# A nanobody against glutaredoxin, residue by residue

A tyrosine on a glutaredoxin strand sits at the center of this site, offering a binder both an aromatic ring and backbone hydrogen bonds. Around it lie hydrophobic side chains and several acidic ones.

Target: MNTIVLYTNGGQESDRCRDLLISLNGEFLEYQLDEDFNDRQFRSEFGERAEYPQVAVGYEHIGGLKETLHYLKEEGLI

Starting nanobody: EVQLLESGGGEVQPGGSLRLSCAASGFTFSRKVMSWYRQAPGKQREWVSVIFTTGSTRYAESVKGRFTISRDNAKNTLYLQMSSLRAEDTAVYYCAKPGFGPDTIYSGINYYWGQGTLVTVKP

Predicted complex (target, then binder):
């Protein structure tokens, strides 16, 4: 299984996505805005209009909280 | 600034045990995946073990059953308990934190590294 990567800021949606992954005992990496990356790097990776948080699996961009829930359901993890 | 400082290396006989520690600072330790890598003389650095924020752990096949990774988030410290040591475990052991990028835990690309601690298992 490819590694789940979570990109967060200090917002509530980021906290909810983290809590979701923790609740599933998920194996994931977390990168935090202004600790692990800056906004320019985020925009370069996810696009100028991207919103926090973002989840990636391997090299595939999954999306935010809703897209992550959909991904997890399709994979049988929830 | 990310800082990682390994300690606990030394010389042991085959079958012996050592406990490595890594003092971490400059980041939110409790929210980060942490790993151990090692580099034997003349070899490329290789992944040894990883511990996730949930407490889940994984090990390279060569060390499964002999090494145990753990963490103490209150002390910002990562540990590696090594037992049943063999000559092929001789290496410099590195504490590692992933840096920004899509690369996986196992590749070691864009990682922050400590200075390493030498483990020597006598023949």
């Amino acid at each position: 299984m490819n590694t789940i990567v979570l990109y967060t800021n200090g917002g509530q949606e980021s906290d909810r996505c983290r809590d979701l992954l923790i609740s599933l005992n998920g194996e994931f990496l977390e990168y935090q805005l202004d600790e692990d990356f800056n906004d320019r790097q985020f925009r370069s990776e996810f696009g100028e209009r991207a919103e926090y948080p973002q989840v990636a699996v391997g090299y595939e961009h999954i999306g935010g909280l809703k897209e992550t829930l959909h991904y997890l359901k399709e994979e049988g993890l929830i | 600034e990310v800082q990682l400082l390994e300690s606990g290396g030394g010389e042991v006989q085959p079958g012996g045990s050592l406990r490595l520690s890594c003092a971490a600072s400059g980041f939110t330790f409790s929210r980060k995946v942490m790993s151990w890598y090692r580099q034997a003389p003349g070899k490329q650095r290789e992944w040894v073990s990883v511990i996730f924020t949930t407490g889940s752990t994984r090990y390279a096949e060569s060390v499964k059953g002999r090494f145990t990774i753990s963490r103490d988030n209150a002390k910002n410290t990562l540990y590696l308990q090594m037992s049943s040591l063999r000559a092929e475990d001789t290496a410099v052991y590195y504490c590692a934190k992933p840096g920004f990028g899509p690369d996986t835990i196992y590749s070691g690309i864009n990682y922050y590294w400590g200075q390493g601690t030498l483990v020597t298992v006598k023949p």

All structures and binding effects here are inferred by computation, not observed experimentally. Numbering runs sequentially along each chain rather than by an antibody scheme.

That tyrosine is target Tyr31, initially met by the binder's Gly99 and Phe100 in CDR3. CDR1 faces target Glu35 and Asp36, while CDR2 gathers around target Glu27. Each step modifies the baseline, meaning the best design so far.

## CDR1 and CDR2 along the strand

Step 1, R31H+F52H, leaves predicted binding essentially unchanged, so the baseline stays. His31 removes a positive charge from beside target Arg18 and hydrogen-bonds to target Gln32, while His52 still rests on target Glu27. The pose shifts, however, and contacts lost by binder Phe27, Thr54 and Ile105 may offset any gain.

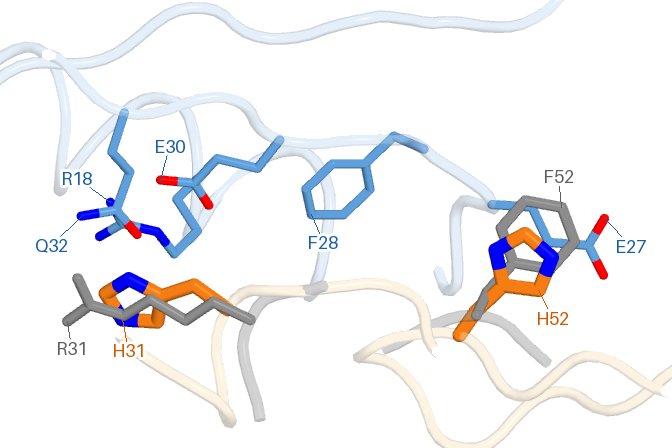
R31H+F52H, with old side chains in gray, new ones in orange, and target Arg18, Glu27, Phe28, Glu30 and Gln32 in blue. Here and below, any dashes link polar atoms that lie close in one sampled model; only those that persist from model to model count as bonds in the text.

Step 2, T53S, is computed to be favorable and is kept. Both threonine and serine only graze target Phe28, and binder Thr54 loses contact with target Asn25, so the contacts do not explain the gain.

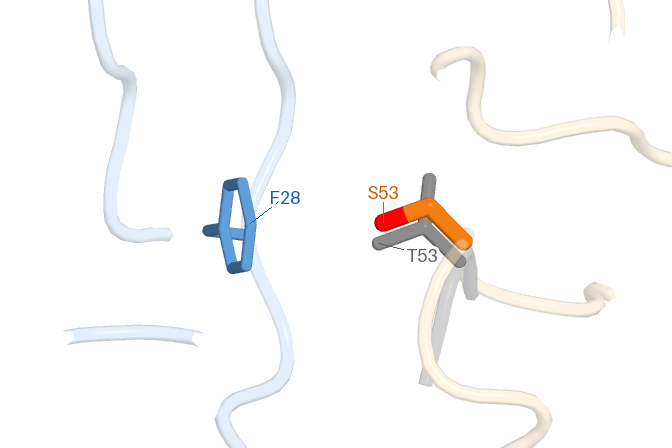
T53S beside target Phe28.

In step 3, S53Y is predicted to weaken binding. The ring reaches target Ile22 and Phe28, but binder Arg31 comes away from target Arg18. A bulky residue here may disturb its neighbors, and Ser53 stays.

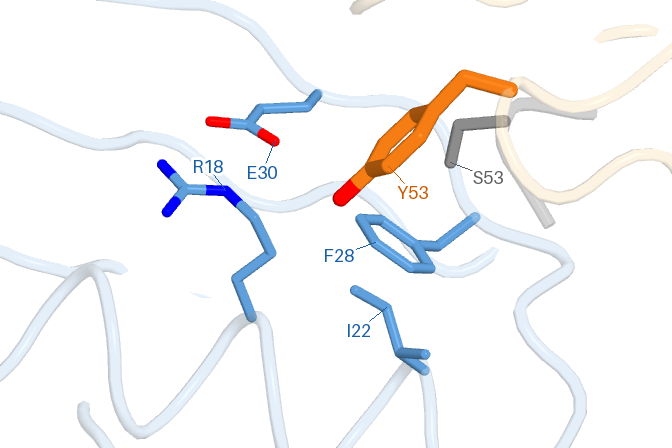
S53Y with target Arg18, Ile22, Phe28 and Glu30.

## CDR3 and CDR2 around the central tyrosine

For step 4, G99P+D103G, the predicted effect is strongly negative, and the pair is dropped. Gly99 has a backbone hydrogen bond to target Tyr31 in the baseline, but the variant cannot be placed reliably. Proline restricts a backbone and glycine loosens it, so either might reshape the loop.

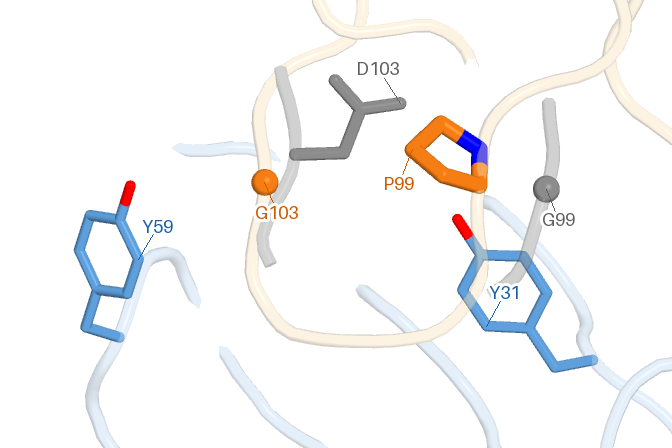
G99P+D103G with target Tyr31 and Tyr59.

Step 5, R58Y+I105P, is computed to be unfavorable and is set aside. Tyr58 replaces a salt bridge to target Glu27 with a hydrogen bond, and Pro105 gives up isoleucine's packing against target Thr3 and Leu29. This step cannot separate the two effects.

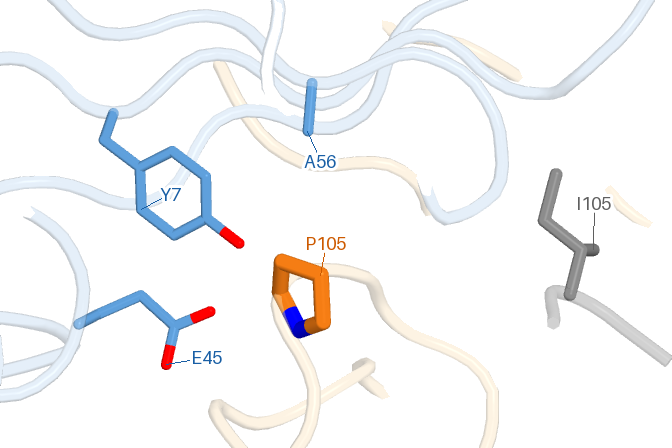
I105P near target Tyr7, Glu45 and Ala56, with the old binder overlaid on the new pose.

With G99K in step 6, predicted binding is improved, and Lys99 joins the baseline. It only brushes target Tyr31 and Asp36, and glycine's backbone hydrogen bond is lost. A positive charge may suit this acidic neighborhood, but no new contact accounts for the result.

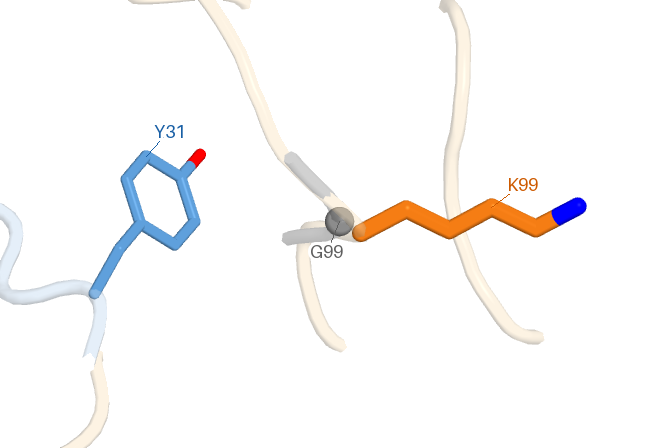
G99K beside target Tyr31.

Step 7, F52W+P102S, is predicted to strengthen binding, and both are kept. Trp52 lays a larger ring on the same target residues, Glu27 and Phe28. Ser102 trades proline's contact with target Tyr59 for a backbone hydrogen bond to target Tyr31. Binder Lys99 also gains a backbone bond to that tyrosine, and binder Lys32 bonds to the backbone of target Glu30. Removing proline may let CDR3 settle against the strand, although either substitution could supply the gain.

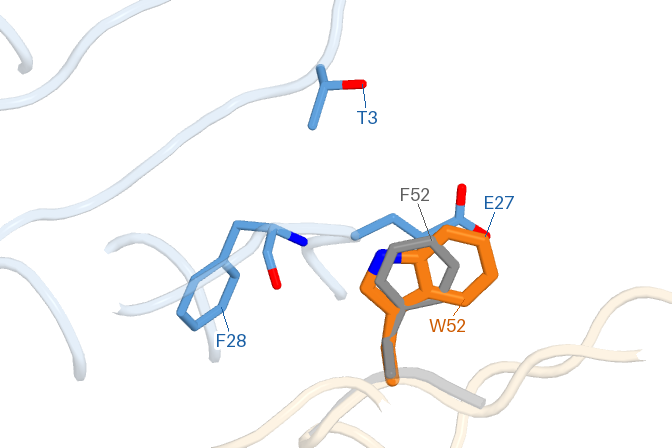
F52W with target Thr3, Glu27 and Phe28.

In step 8, S102V has a negative predicted effect, so serine remains. The backbone bond to target Tyr31 survives, but binder Pro98 no longer lies against that residue. Perhaps the branched valine distorts the loop.

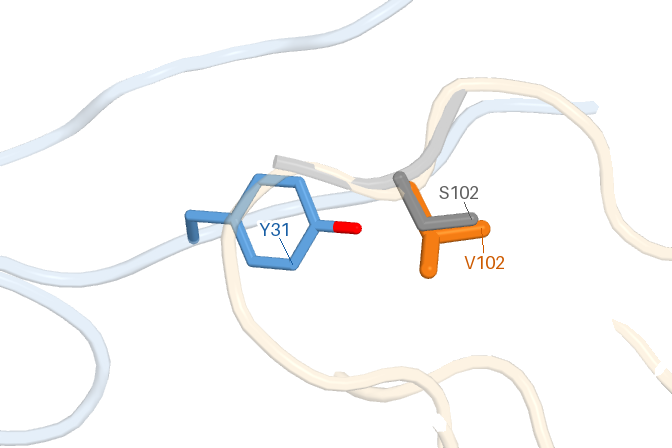
S102V beside target Tyr31.

## The acidic loop and neighboring surfaces

Step 9, K32Y, is computed to be highly unfavorable. Tyrosine still hydrogen-bonds to target Glu35 and Asp36, but cannot reproduce lysine's salt bridges, and the bonds to target Glu30 and Gln32 disappear as the pose shifts. This acidic patch probably needs the charge, and Lys32 is retained.

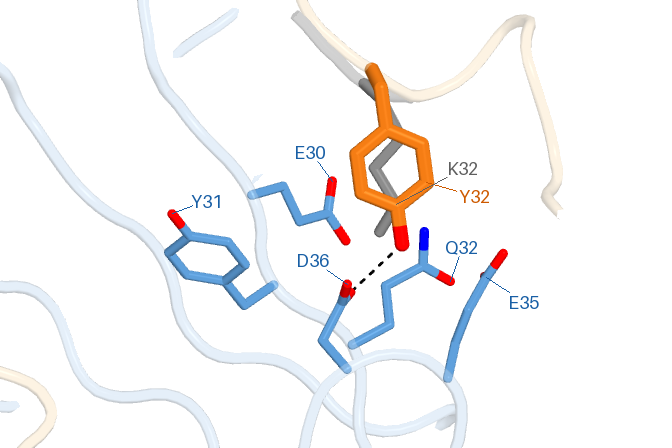
K32Y with target Glu30, Tyr31, Gln32, Glu35 and Asp36.

After T54E+S102Q in step 10, predicted binding is sharply reduced, and neither is kept. Baseline Thr54 touches target Ile22 and bonds to the backbone of target Gly26, while Ser102 bonds to target Tyr31. The variant has no dependable pose, so repulsion between Glu54 and target Glu27 is only a guess.

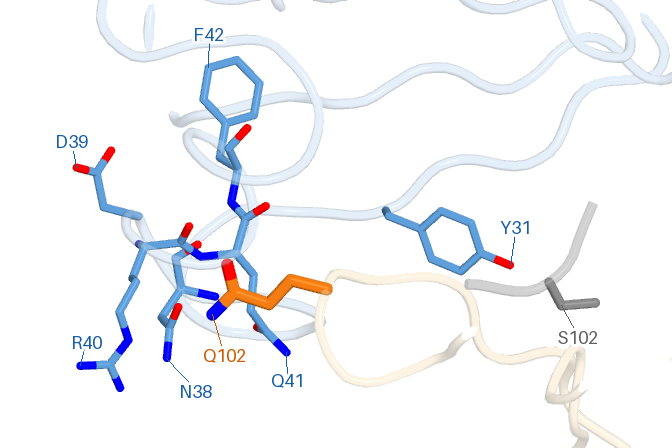
S102Q overlaid on the earlier design's pose, near target Tyr31 and Asn38 through Phe42.

Step 11, F27K+I105L, is predicted to weaken binding greatly and is discarded. Lys27 scarcely reaches target Glu35, where phenylalanine packs, despite their opposite charges. Leu105 keeps contact with target Thr3 and Leu29. Elsewhere, binder Lys97 loses its salt bridge to target Asp36 and binder Thr54 its bond to target Gly26, suggesting a wider disturbance.

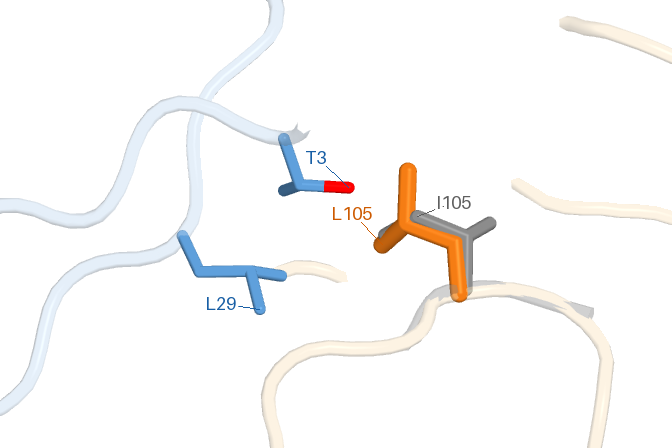
I105L with target Thr3 and Leu29.

The predicted effect of F27L+F100I in step 12 is strongly negative, leaving the baseline in place. Leu27 makes little contact with target Glu35. Ile100 stays against target Tyr7, Tyr31, Asp36 and Phe37 but misses target Gln41. Smaller aliphatic side chains may cover these surfaces less well, though neither substitution is tested alone.

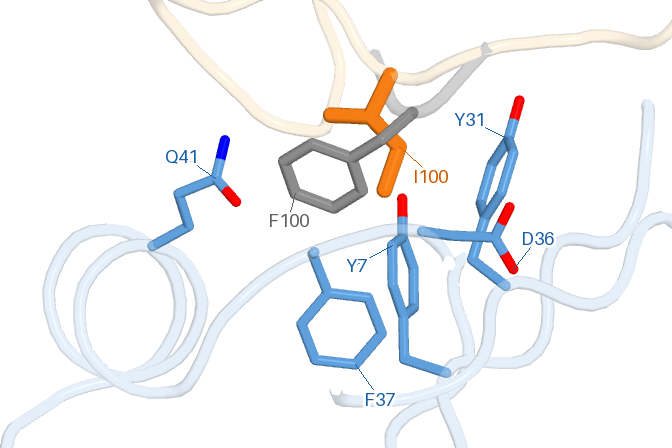
F100I among target Tyr7, Tyr31, Asp36, Phe37 and Gln41.

## Along the central strand

Step 13, K99R+T104L, is computed to be unfavorable and is not adopted. Arg99 preserves both the charge and the backbone bond to target Tyr31, while Leu104 loses threonine's faint touch on target Leu29. These small differences offer no clear explanation.

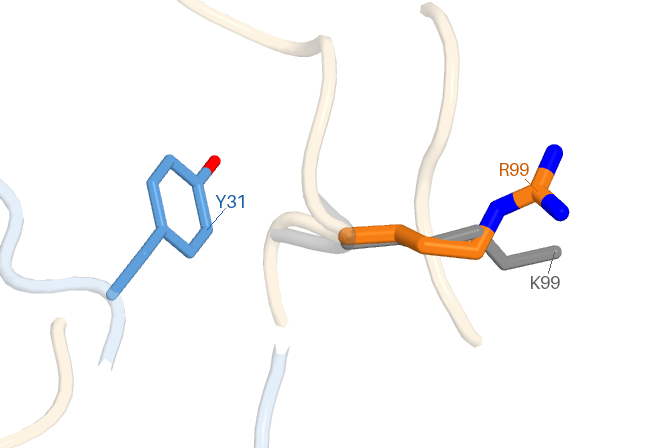
K99R beside target Tyr31.

In step 14, K99H reduces predicted binding, so lysine stays. The backbone bond to target Tyr31 again persists. Histidine's mostly neutral state might matter, but the arginine-containing variant cautions against assuming that charge is enough.

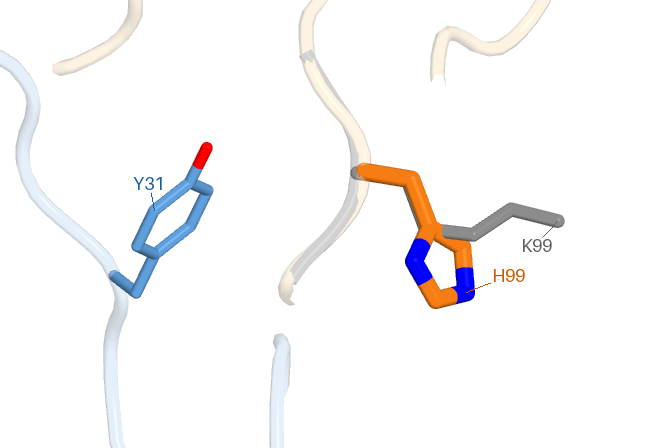
K99H beside target Tyr31.

Step 15, R31Y+W52E, has a large negative predicted effect and is dropped. It replaces an arginine lying against target Arg18 and Glu30 and a ring covering target Glu27 and Phe28. Glu52 could be repelled by target Glu27, but no trustworthy pose emerges to support that.

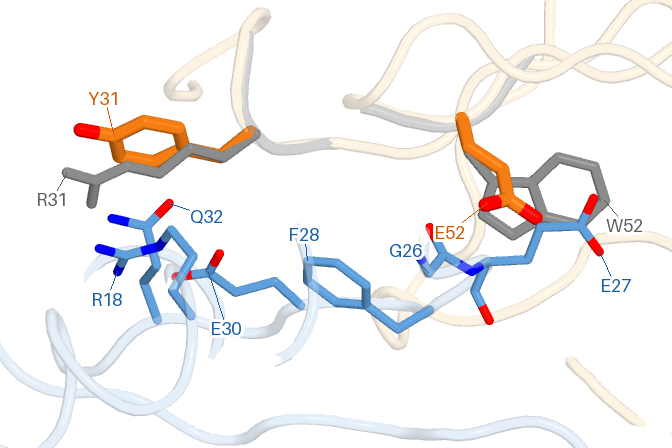
R31Y+W52E overlaid on the earlier design's pose, with target Arg18, Glu27, Phe28 and Glu30.

## CDR3 over the sheet

Step 16, I105W, is predicted to weaken binding substantially, and isoleucine stays. Tryptophan leaves target Thr3 and Leu29 for target Tyr7 and Glu45. The pose shifts, and binder Lys99 and Ser102 lose their backbone bonds to target Tyr31. The large ring appears to lever CDR3 away from the strand.

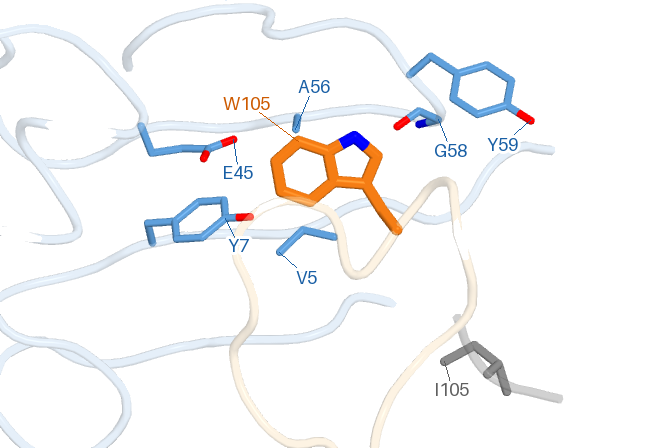
I105W near target Val5, Tyr7, Glu45 and Tyr59, with the old binder overlaid on the new pose.

For step 17, D103H+I105P, the predicted effect is positive, and both are kept. His103 exchanges aspartate's backbone bond to target Thr3 for packing against target Val5, Gly58 and Tyr59, plus a hydrogen bond to that glycine's backbone. Pro105 only skims target Thr3, which binder Trp52 now contacts. Since I105P also appears in the unfavorable step 5, histidine is a plausible source of the gain, but neither step isolates it.

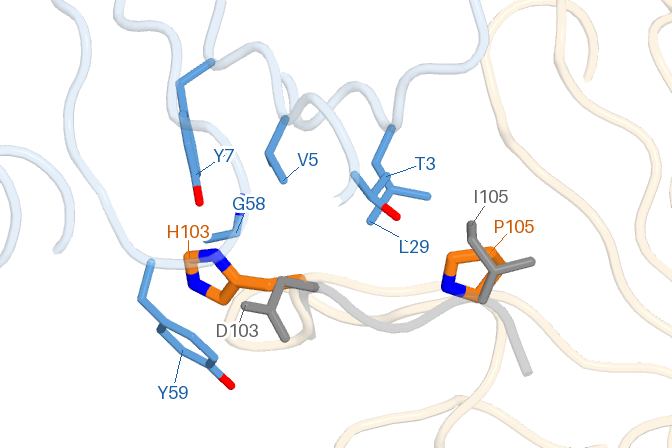
D103H+I105P with target Thr3, Val5, Tyr7, Leu29, Gly58 and Tyr59.

## The whole interface

The best design carries F52W+T53S+G99K+P102S+D103H+I105P. Its predicted binding is greatly improved over the start, and its interface is modelled with confidence.

Final nanobody: EVQLLESGGGEVQPGGSLRLSCAASGFTFSRKVMSWYRQAPGKQREWVSVIWSTGSTRYAESVKGRFTISRDNAKNTLYLQMSSLRAEDTAVYYCAKPKFGSHTPYSGINYYWGQGTLVTVKP

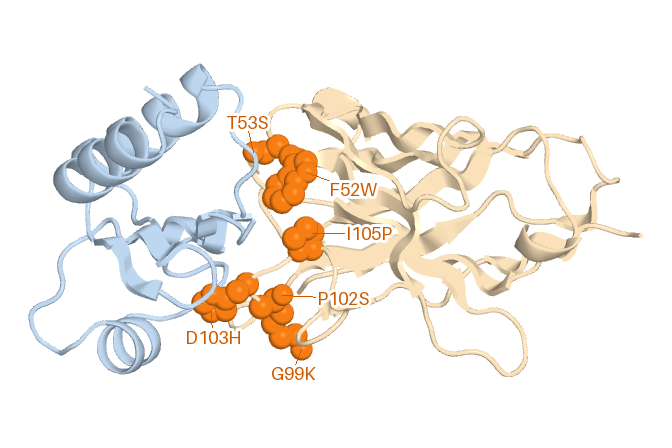
The final complex, with the target in pale blue, the binder in pale orange and side chains that differ from the start as orange spheres.

The predictions favor a binder that meets the target's acids with positive charge: Lys32 at target Glu35 and Asp36, Lys97 at target Asp36, and Arg58 at target Glu27. Of these, only Lys32 is tested alone. They also favor aromatic rings at binder positions 27, 52 and 100, on evidence from paired substitutions.

In CDR3, the preferred arrangement has Lys99 and Ser102 making backbone bonds to target Tyr31, with His103, accompanied by Pro105, reaching target Gly58 and Tyr59. Keep binder position 53 small, and avoid tyrosine at 32, histidine at 99, valine at 102 and tryptophan at 105. Proline at 99 and glutamate at 52 or 54 also look risky, though each appears only in a pair.